# Side-chain replacements in a minibinder against a DUF2505 protein

The target was a DUF2505 domain-containing protein from an Acidimicrobiaceae bacterium.

Target sequence: MGVKKFLVTQQFEASSETVHQAYRQEGTWRSFGGLPFVGDPVVTSFQASDPTLIETSYRVSIDLPPLATTFIDPEKMTFVEATTLHTDGSGSFVIVPDHYGKLLKASGRIEMVPFDTDRCERLIHGSVEVSLGWSGKLFEGPVEDAIVAGLKQALQAQADQVSVH

Starting binder sequence: DDDDDEEELDELRDLVASLFFILIFLAAHLRHLEQQMEEDDGDEEVEEEIEKLKELIESLMEYIQEIVEEVQELQEEIDDQ

Computed backbone of the complex, before any changes:
């Protein structure tokens, strides 16, 4: 059907500049762990530039049902999050499955909103689109909703791990 | 002689693999919600989301199984040639 859009609002007890700069540090990305659905992230690329460019690899962490093993290699249940962060506080990301990903598109745009000198919000304007084939159209909305719910949890869990001190 | 059947089989297998990828992500999300319920007091909204997700996964699996049957039928036709 169409693209399912969503909003994640992440609150920080630090200035927008401090938070955004924390995300532009290589050490921040290498310190992420214990995220839902996936094993520990692996930073595969980091370019400390303007914009800052980060690629993080993830592997889905769950046992495959037996029927799925005929069609899917568990070692290939991986994807890359490619993130771009500009000095002005804006950014974006794209989630790119390494394999098996032709039915799923996910991305987001990042915006920093200051409240005062010691507080801000990080807004993620996300998009998910799922194509399930001719007979699967009735599932697309509910599946997109469920994927959005999972992405919101993962993005918040990541934000909770950002050190701003 | 006709590559159309082999190409259709490959396309169907790729479709099944992609559908399983989505199903596995949903199953991982379900597992996370169930762990969250064990750590927190029963939240009626979280419990409702769990039940909805279980029904969705089951329905999606039935859809995938229908396509798997198509793969098997086409494979048998090819093997009979």
């Amino acid at each position: 059907m169409g693209v399912k859009k969503f909003l994640v609002t992440q609150q920080f007890e630090a200035s927008s500049e401090t938070v955004h700069q924390a995300y532009r540090q290589e050490g921040t990305w290498r310190s992420f762990g214990g995220l839902p659905f996936v094993g520990d992230p692996v930073v595969t690329s980091f370019q400390a530039s303007d914009p800052t460019l980060i690629e993080t690899s993830y592997r889905v962490s769950i046992d495959l049902p037996p029927l799925a093993t005929t069609f899917i290699d568990p070692e290939k249940m991986t994807f890359v999050e490619a993130t771009t962060l500009h000095t002005d506080g804006s950014g974006s990301f794209v989630i790119v499955p390494d394999h098996y990903g032709k039915l799923l598109k996910a991305s987001g745009r990042i915006e920093m909103v200051p409240f005062d000198t010691d507080r801000c919000e990080r807004l993620i304007h996300g998009s998910v689109e799922v194509s399930l084939g001719w007979s699967g159209k009735l599932f697309e909305g509910p599946v997109e909703d469920a994927i959005v719910a999972g992405l919101k949890q993962a993005l918040q869990a990541q934000a909770d791990q950002v050190s701003v001190h | 002689d006709d590559d159309d059947d082999e190409e259709e089989l490959d396309e169907l297998r790729d479709l099944v693999a992609s559908l399983f990828f989505i199903l596995i992500f949903l199953a991982a999300h379900l597992r996370h919600l169930e762990q969250q319920m064990e750590e927190d007091d029963g939240d009626e909204e979280v419990e409702e989301e769990i039940e909805k997700l279980k029904e969705l996964i089951e329905s999606l699996m039935e859809y995938i199984q229908e396509i798997v049957e198509e793969v098997q039928e086409l494979q048998e036709e090819i093997d009979d040639q």

All structures and binding changes reported here were predicted by computer, and none was measured experimentally.

## Ile22Val + Leu56Phe

Ile22, in the binder's first helix, touched target Leu103, while Leu56, in the second, rested on target Pro142 and Val143. This mutant was predicted to bind far worse than the starting design. No reliable bound arrangement emerged, so contacts could not explain the loss, although a ring at position 56 may have crowded the target helix.

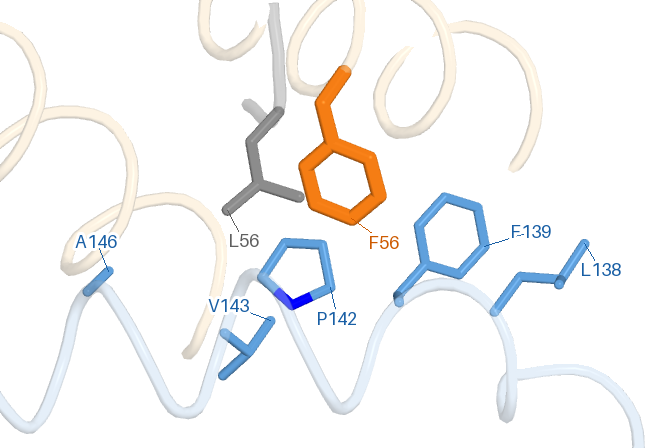
Leu56Phe near target Phe139, Pro142 and Val143, with the old side chain gray, the new one orange and target residues blue. Here and below, any dashes link polar atoms that lie close in one sampled model; the discussion ignores those that don't recur across predictions.

## Ile24Val

Binder Ile24 lay against target Leu64 and Met77. With valine there, predicted affinity was essentially preserved. Val24 kept both partners and added target Ile62, suggesting that a smaller branched side chain sufficed for this hydrophobic patch. The starting design remained the current lead.

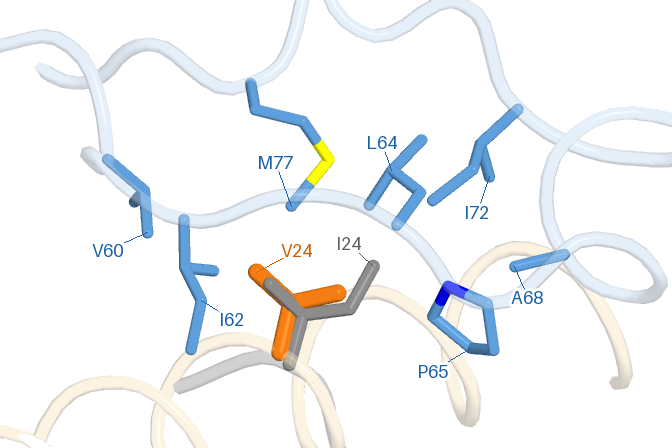
Ile24Val beside target Ile62, Leu64 and Met77.

## Phe20Val + Leu33His

Binder Phe20 covered target Leu67, Ala68, Phe71 and Ile72, whereas Leu33 only grazed target Gln153. Making both replacements lowered predicted binding. Val20 reached only Ala68, His33 found no stable partner, and binder Arg13 and Ala17 lost target Phe71. Valine was probably too small here, though its effect was not isolated.

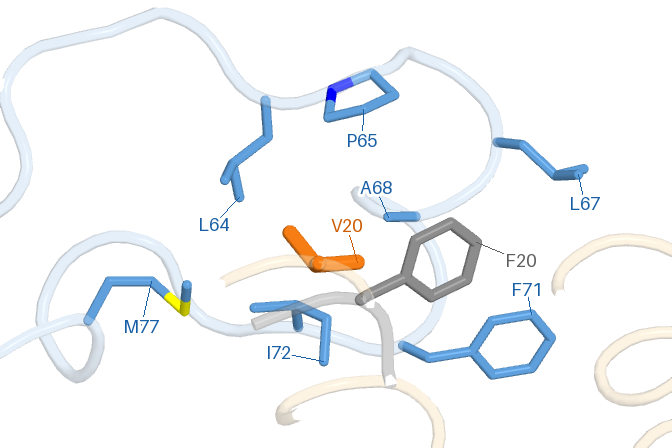
Phe20Val among target Leu67, Ala68, Phe71 and Ile72.

## Arg13Tyr + Ile24Trp

Binder Arg13 hydrogen-bonded to the backbone of target Thr70 and touched Phe71, and Ile24 met target Leu64 and Met77. The pair was expected to weaken binding. Tyr13 kept Phe71 but lost the hydrogen bond. Trp24 spread along the target loop from Val60 to Pro65, while binder Ala17, Ser18 and Ile22 gave up contacts, so its bulk may have shifted the helix.

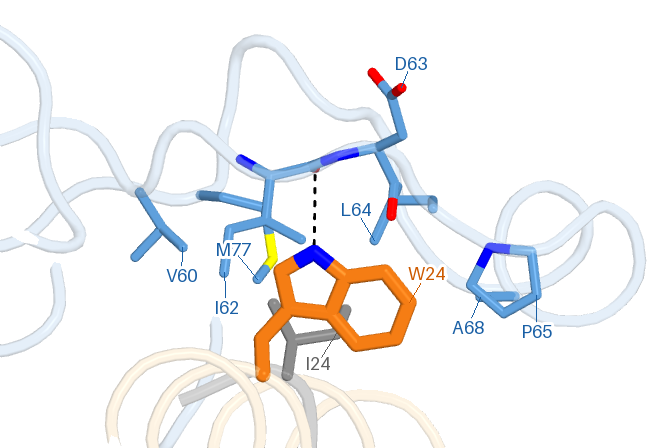
Ile24Trp against target Val60, Ile62, Leu64, Pro65 and Met77.

## Ala17Val + Leu19Trp

Binder Ala17 touched target Phe71 and Tyr100, and Leu19 touched target Leu103 and Leu132. The modelled mutant bound worse than the current lead. Val17 kept its partners, while Trp19 traded Leu103 for target Gly136 and Phe139. Binder Arg13 and Ser18 lost their hydrogen bonds to the target backbone, perhaps because one or both larger side chains displaced the helix.

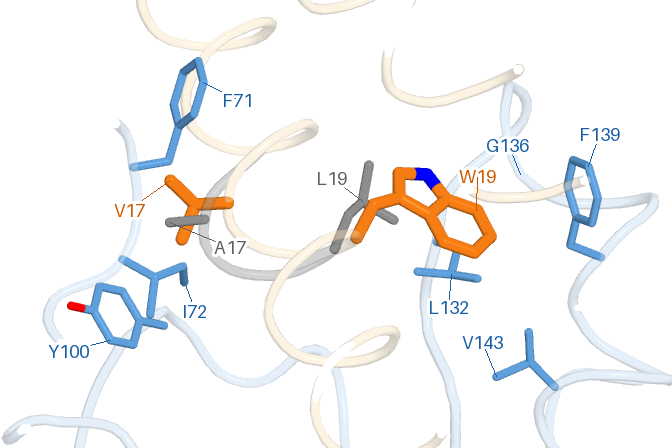
Ala17Val + Leu19Trp with target Phe71, Tyr100, Leu132, Gly136 and Phe139.

## Ile24Leu + Leu56Trp

Binder Ile24 contacted target Leu64 and Met77, and Leu56 contacted target Pro142 and Val143. Where both were replaced, computed affinity fell sharply. Leu24 retained its partners and added target Ile62, whereas Trp56 left Val143 for target Phe139. This second large loss with a ring at position 56 suggested limited room there, although neither ring was tested alone.

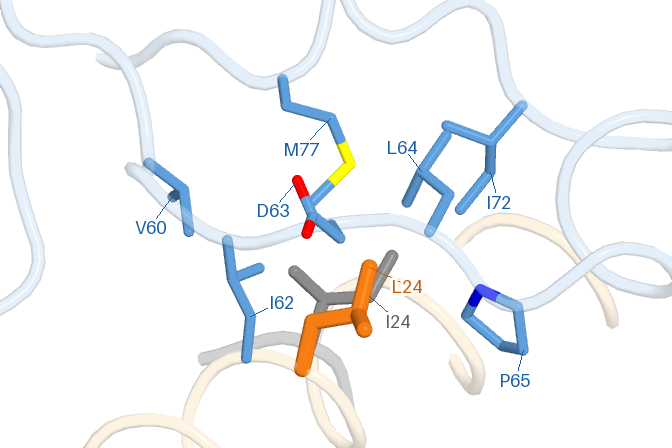
Ile24Leu near target Ile62, Leu64 and Met77.

## Ala17Gln + His29Phe

Binder Ala17 sat against target Phe71 and Tyr100, and His29 against target Phe37, Ala149 and Gly150. Introducing both replacements raised predicted binding, and this mutant became the current lead. Gln17 kept its contacts and added a hydrogen bond to the Phe71 backbone, while binder Arg13 lost its bond to target Thr70. Phe29 also kept its partners and reached target Gln153. The new bond and a less polar ring on a largely nonpolar surface were both plausible contributors.

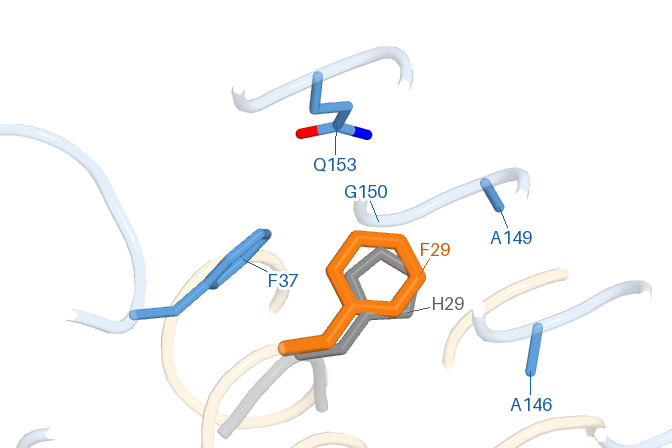
His29Phe with target Phe37, Ala149, Gly150 and Gln153.

## Leu56Val

Binder Leu56 still leaned on target Pro142 and Val143. Shortening it was expected to leave binding about unchanged, and the replacement was not retained. Val56 held both contacts, consistent with a site that needed only a compact hydrophobic group.

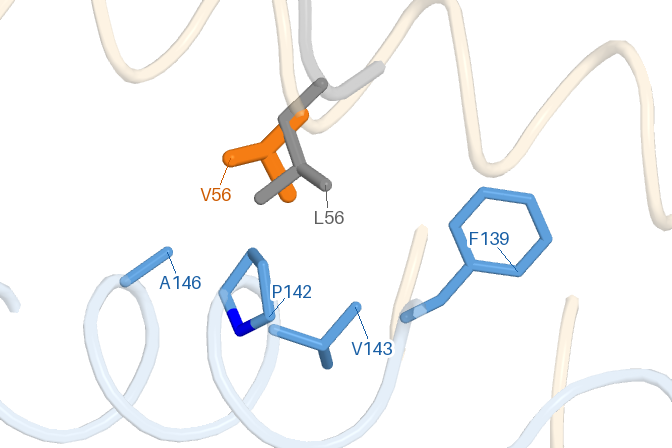
Leu56Val facing target Pro142 and Val143.

## Phe20Tyr + Phe21Asp

Binder Phe20 spanned target Leu67, Ala68, Phe71 and Ile72, and Phe21 lay among target Met77, Pro97, Tyr100, Gly101 and Leu104. This mutant was predicted to bind less well than the current lead. Tyr20 kept only Ala68 and Ile72, Asp21 kept only Met77 and Tyr100, and binder Asp14 lost its salt bridge to target Lys102. Placing a charge in a hydrophobic pocket was probably costly, though the tyrosine hydroxyl may also have contributed.

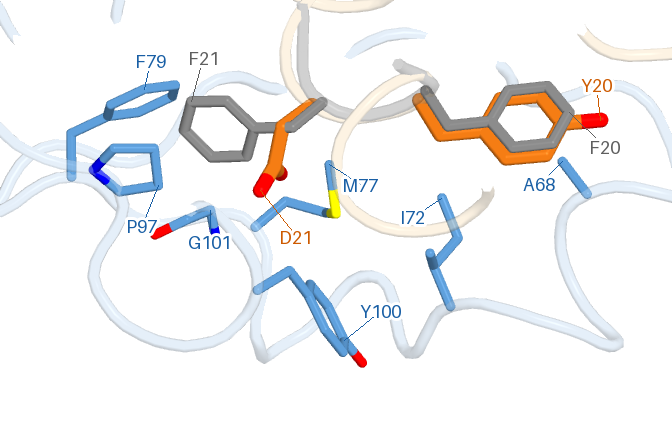
Phe20Tyr + Phe21Asp near target Ala68, Ile72, Met77, Pro97 and Tyr100.

## Phe20Ile

Binder Phe20, on the target patch of Leu67, Ala68, Phe71 and Ile72, was next replaced alone. With isoleucine, modelled affinity was maintained, and the current lead stood. Ile20 touched only Phe71 and Ile72, both of which Val20 had missed. A sufficiently large hydrophobic side chain apparently served without being aromatic.

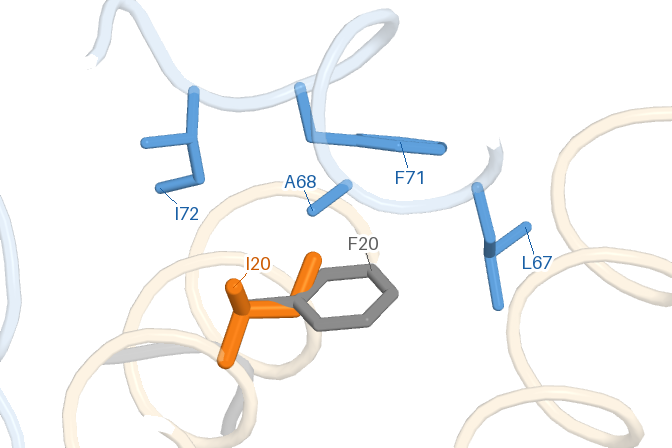
Phe20Ile beside target Phe71 and Ile72.

## Ala28Val + Leu60Ala

Binder Ala28 fitted against target Phe37 and Ile62, while Leu60 brushed target Phe139 and Val143. With both replacements made, predicted binding went down. Val28 kept the same partners and Ala60 still grazed Phe139, so these contacts explained little. Crowding at position 28 or poorer support between the binder's helices was possible.

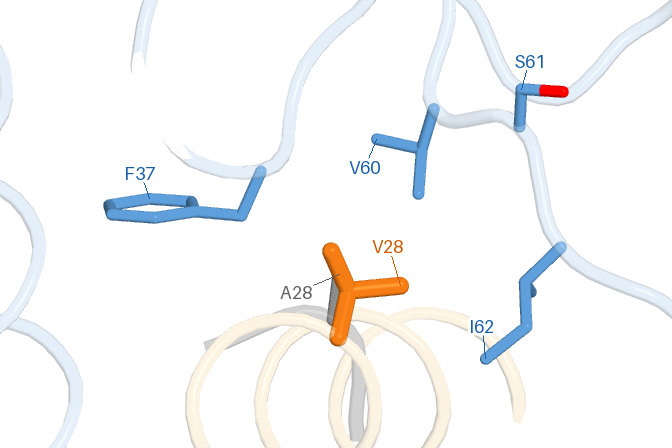
Ala28Val between target Phe37 and Ile62.

## Ser18Leu

In the current lead, binder Ser18 touched target Gly101 and Leu103. Leucine was expected to make little difference to binding and was not carried forward. Leu18 kept Gly101 and exchanged Leu103 for target Leu104 and Leu132, apparently an even trade.

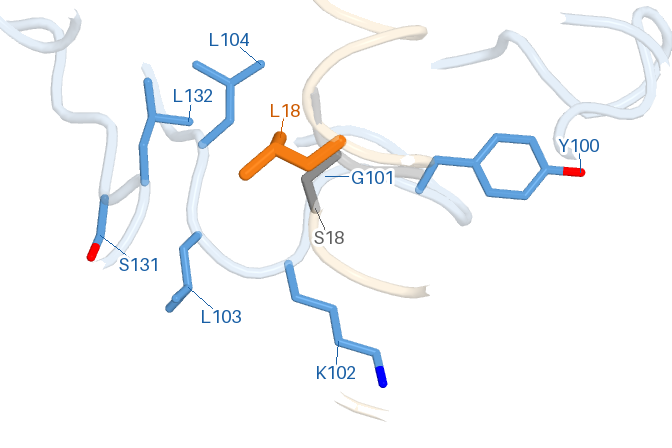
Ser18Leu near target Gly101, Leu103, Leu104 and Leu132.

## Ile24Val, repeated

Binder Ile24, still against target Leu64 and Met77, was shortened again, now in the current lead. The mutant was predicted to bind about as well and was set aside. Val24 added target Val60 and Ile62, showing that a wider set of neighbors need not improve the predicted fit.

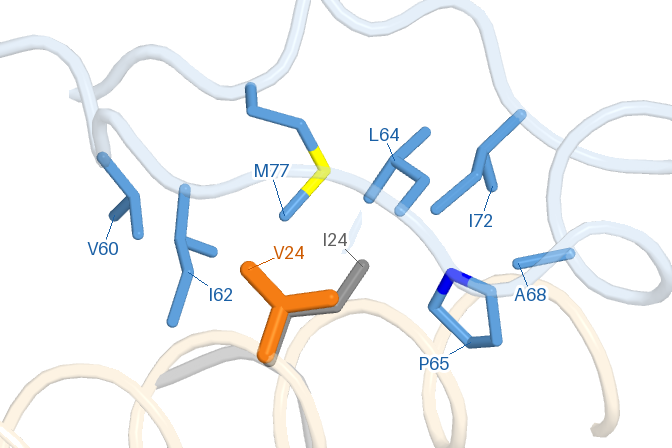
Ile24Val among target Val60, Ile62, Leu64 and Met77.

## His32Tyr

Binder His32 rested on target Pro36 and Phe37 and hydrogen-bonded to Gln153. Where tyrosine took its place, computed affinity held steady, and histidine was kept. Tyr32 touched the same residues without the hydrogen bond, so ring packing may have compensated for it.

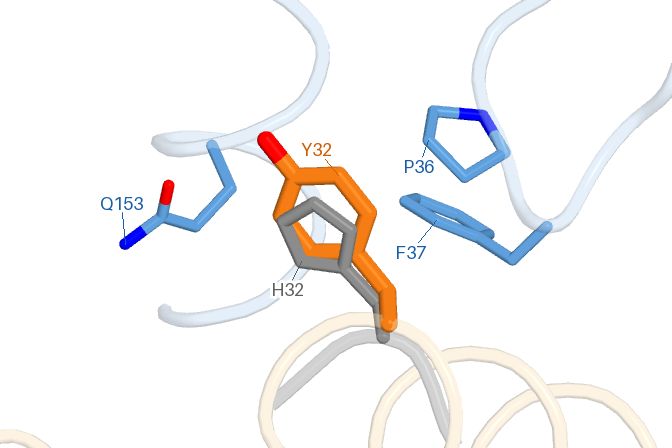
His32Tyr with target Pro36, Phe37 and Gln153.

## Leu15Tyr

Binder Leu15 touched target Leu132 in the current lead. Introducing tyrosine increased predicted binding, and this mutant became the current lead. Tyr15 lay against target Leu103 and Leu132 and hydrogen-bonded to the Leu132 backbone, a bond that binder Tyr63 gave up. Tyrosine probably suited the site because its ring could cover nonpolar side chains while its hydroxyl reached the backbone.

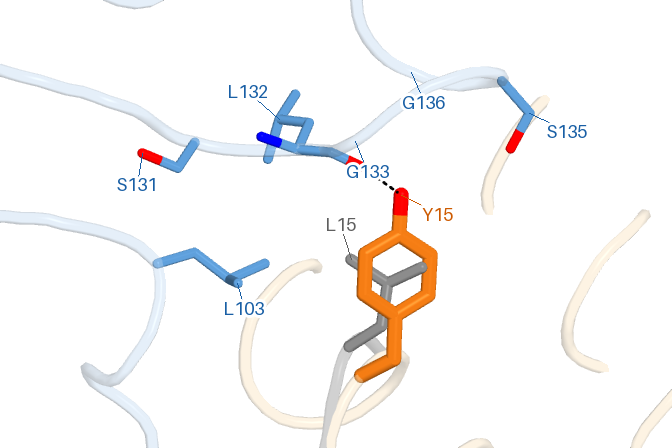
Leu15Tyr beside target Leu103 and Leu132.

## His32Tyr, repeated

In the new lead, binder His32 still met target Pro36 and Phe37 and bonded to Gln153. Tyrosine was again expected to leave binding about unchanged and was not adopted. It preserved the packing but not the hydrogen bond, reinforcing the inference that either ring would serve.

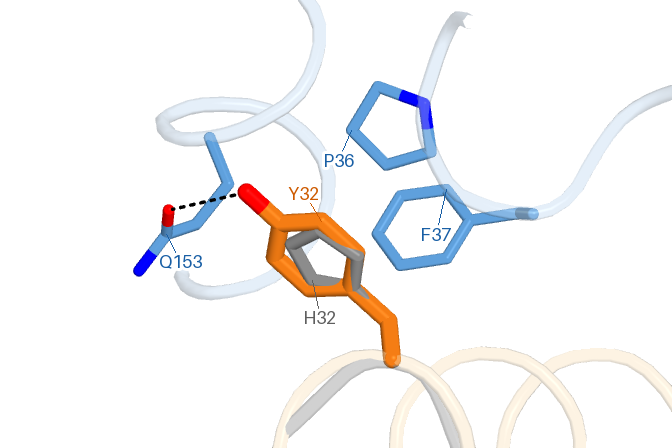
His32Tyr against target Pro36, Phe37 and Gln153.

## Asp14Trp + Ser59Leu

Binder Asp14 formed a salt bridge with target Lys102, and Ser59 touched target Phe139. The modelled mutant bound about as well as the current lead, which was retained. Trp14 lay along target Lys102 and Leu103, and Leu59 stayed on Phe139. Added nonpolar contact may have offset the lost charge pairing.

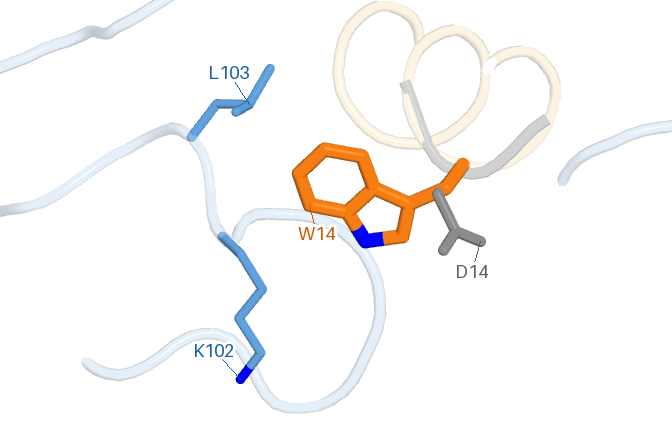
Asp14Trp near target Lys102 and Leu103.

## Final design and target preferences

The best design carried Leu15Tyr + Ala17Gln + His29Phe. It was predicted to bind far better than the starting design, with a confidently modelled interface.

Final binder sequence: DDDDDEEELDELRDYVQSLFFILIFLAAFLRHLEQQMEEDDGDEEVEEEIEKLKELIESLMEYIQEIVEEVQELQEEIDDQ

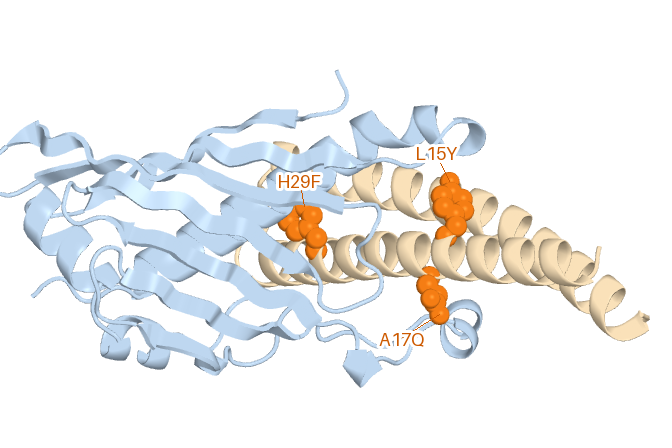
The final complex, with the target pale blue, the binder pale orange and side chains that differ from the start as orange spheres.

The predictions favored a largely hydrophobic face on the binder's first helix. This face comprised phenylalanine or isoleucine at position 20 against target Phe71 and Ile72, Phe21 against target Met77, Pro97 and Tyr100, and isoleucine or valine at position 24 against target Leu64 and Met77. Further along, binder Ala28, Phe29 and a histidine or tyrosine at position 32 gathered around target Phe37.

They also favored side chains that both packed and hydrogen-bonded to the target backbone, namely binder Tyr15 at target Leu132 and Gln17 at target Phe71, although Gln17 and Phe29 were only assessed together. On the second helix, leucine or valine suited position 56 against target Pro142 and Val143. Binder Phe25, Leu26, Tyr63 and Val68 also lined the interface but were never varied.

The predictions argued most strongly against large rings at binder position 56. They also disfavored tryptophan at 19 or 24, aspartate at 21, valine at 20 and valine at 28, though each was seen only alongside another replacement.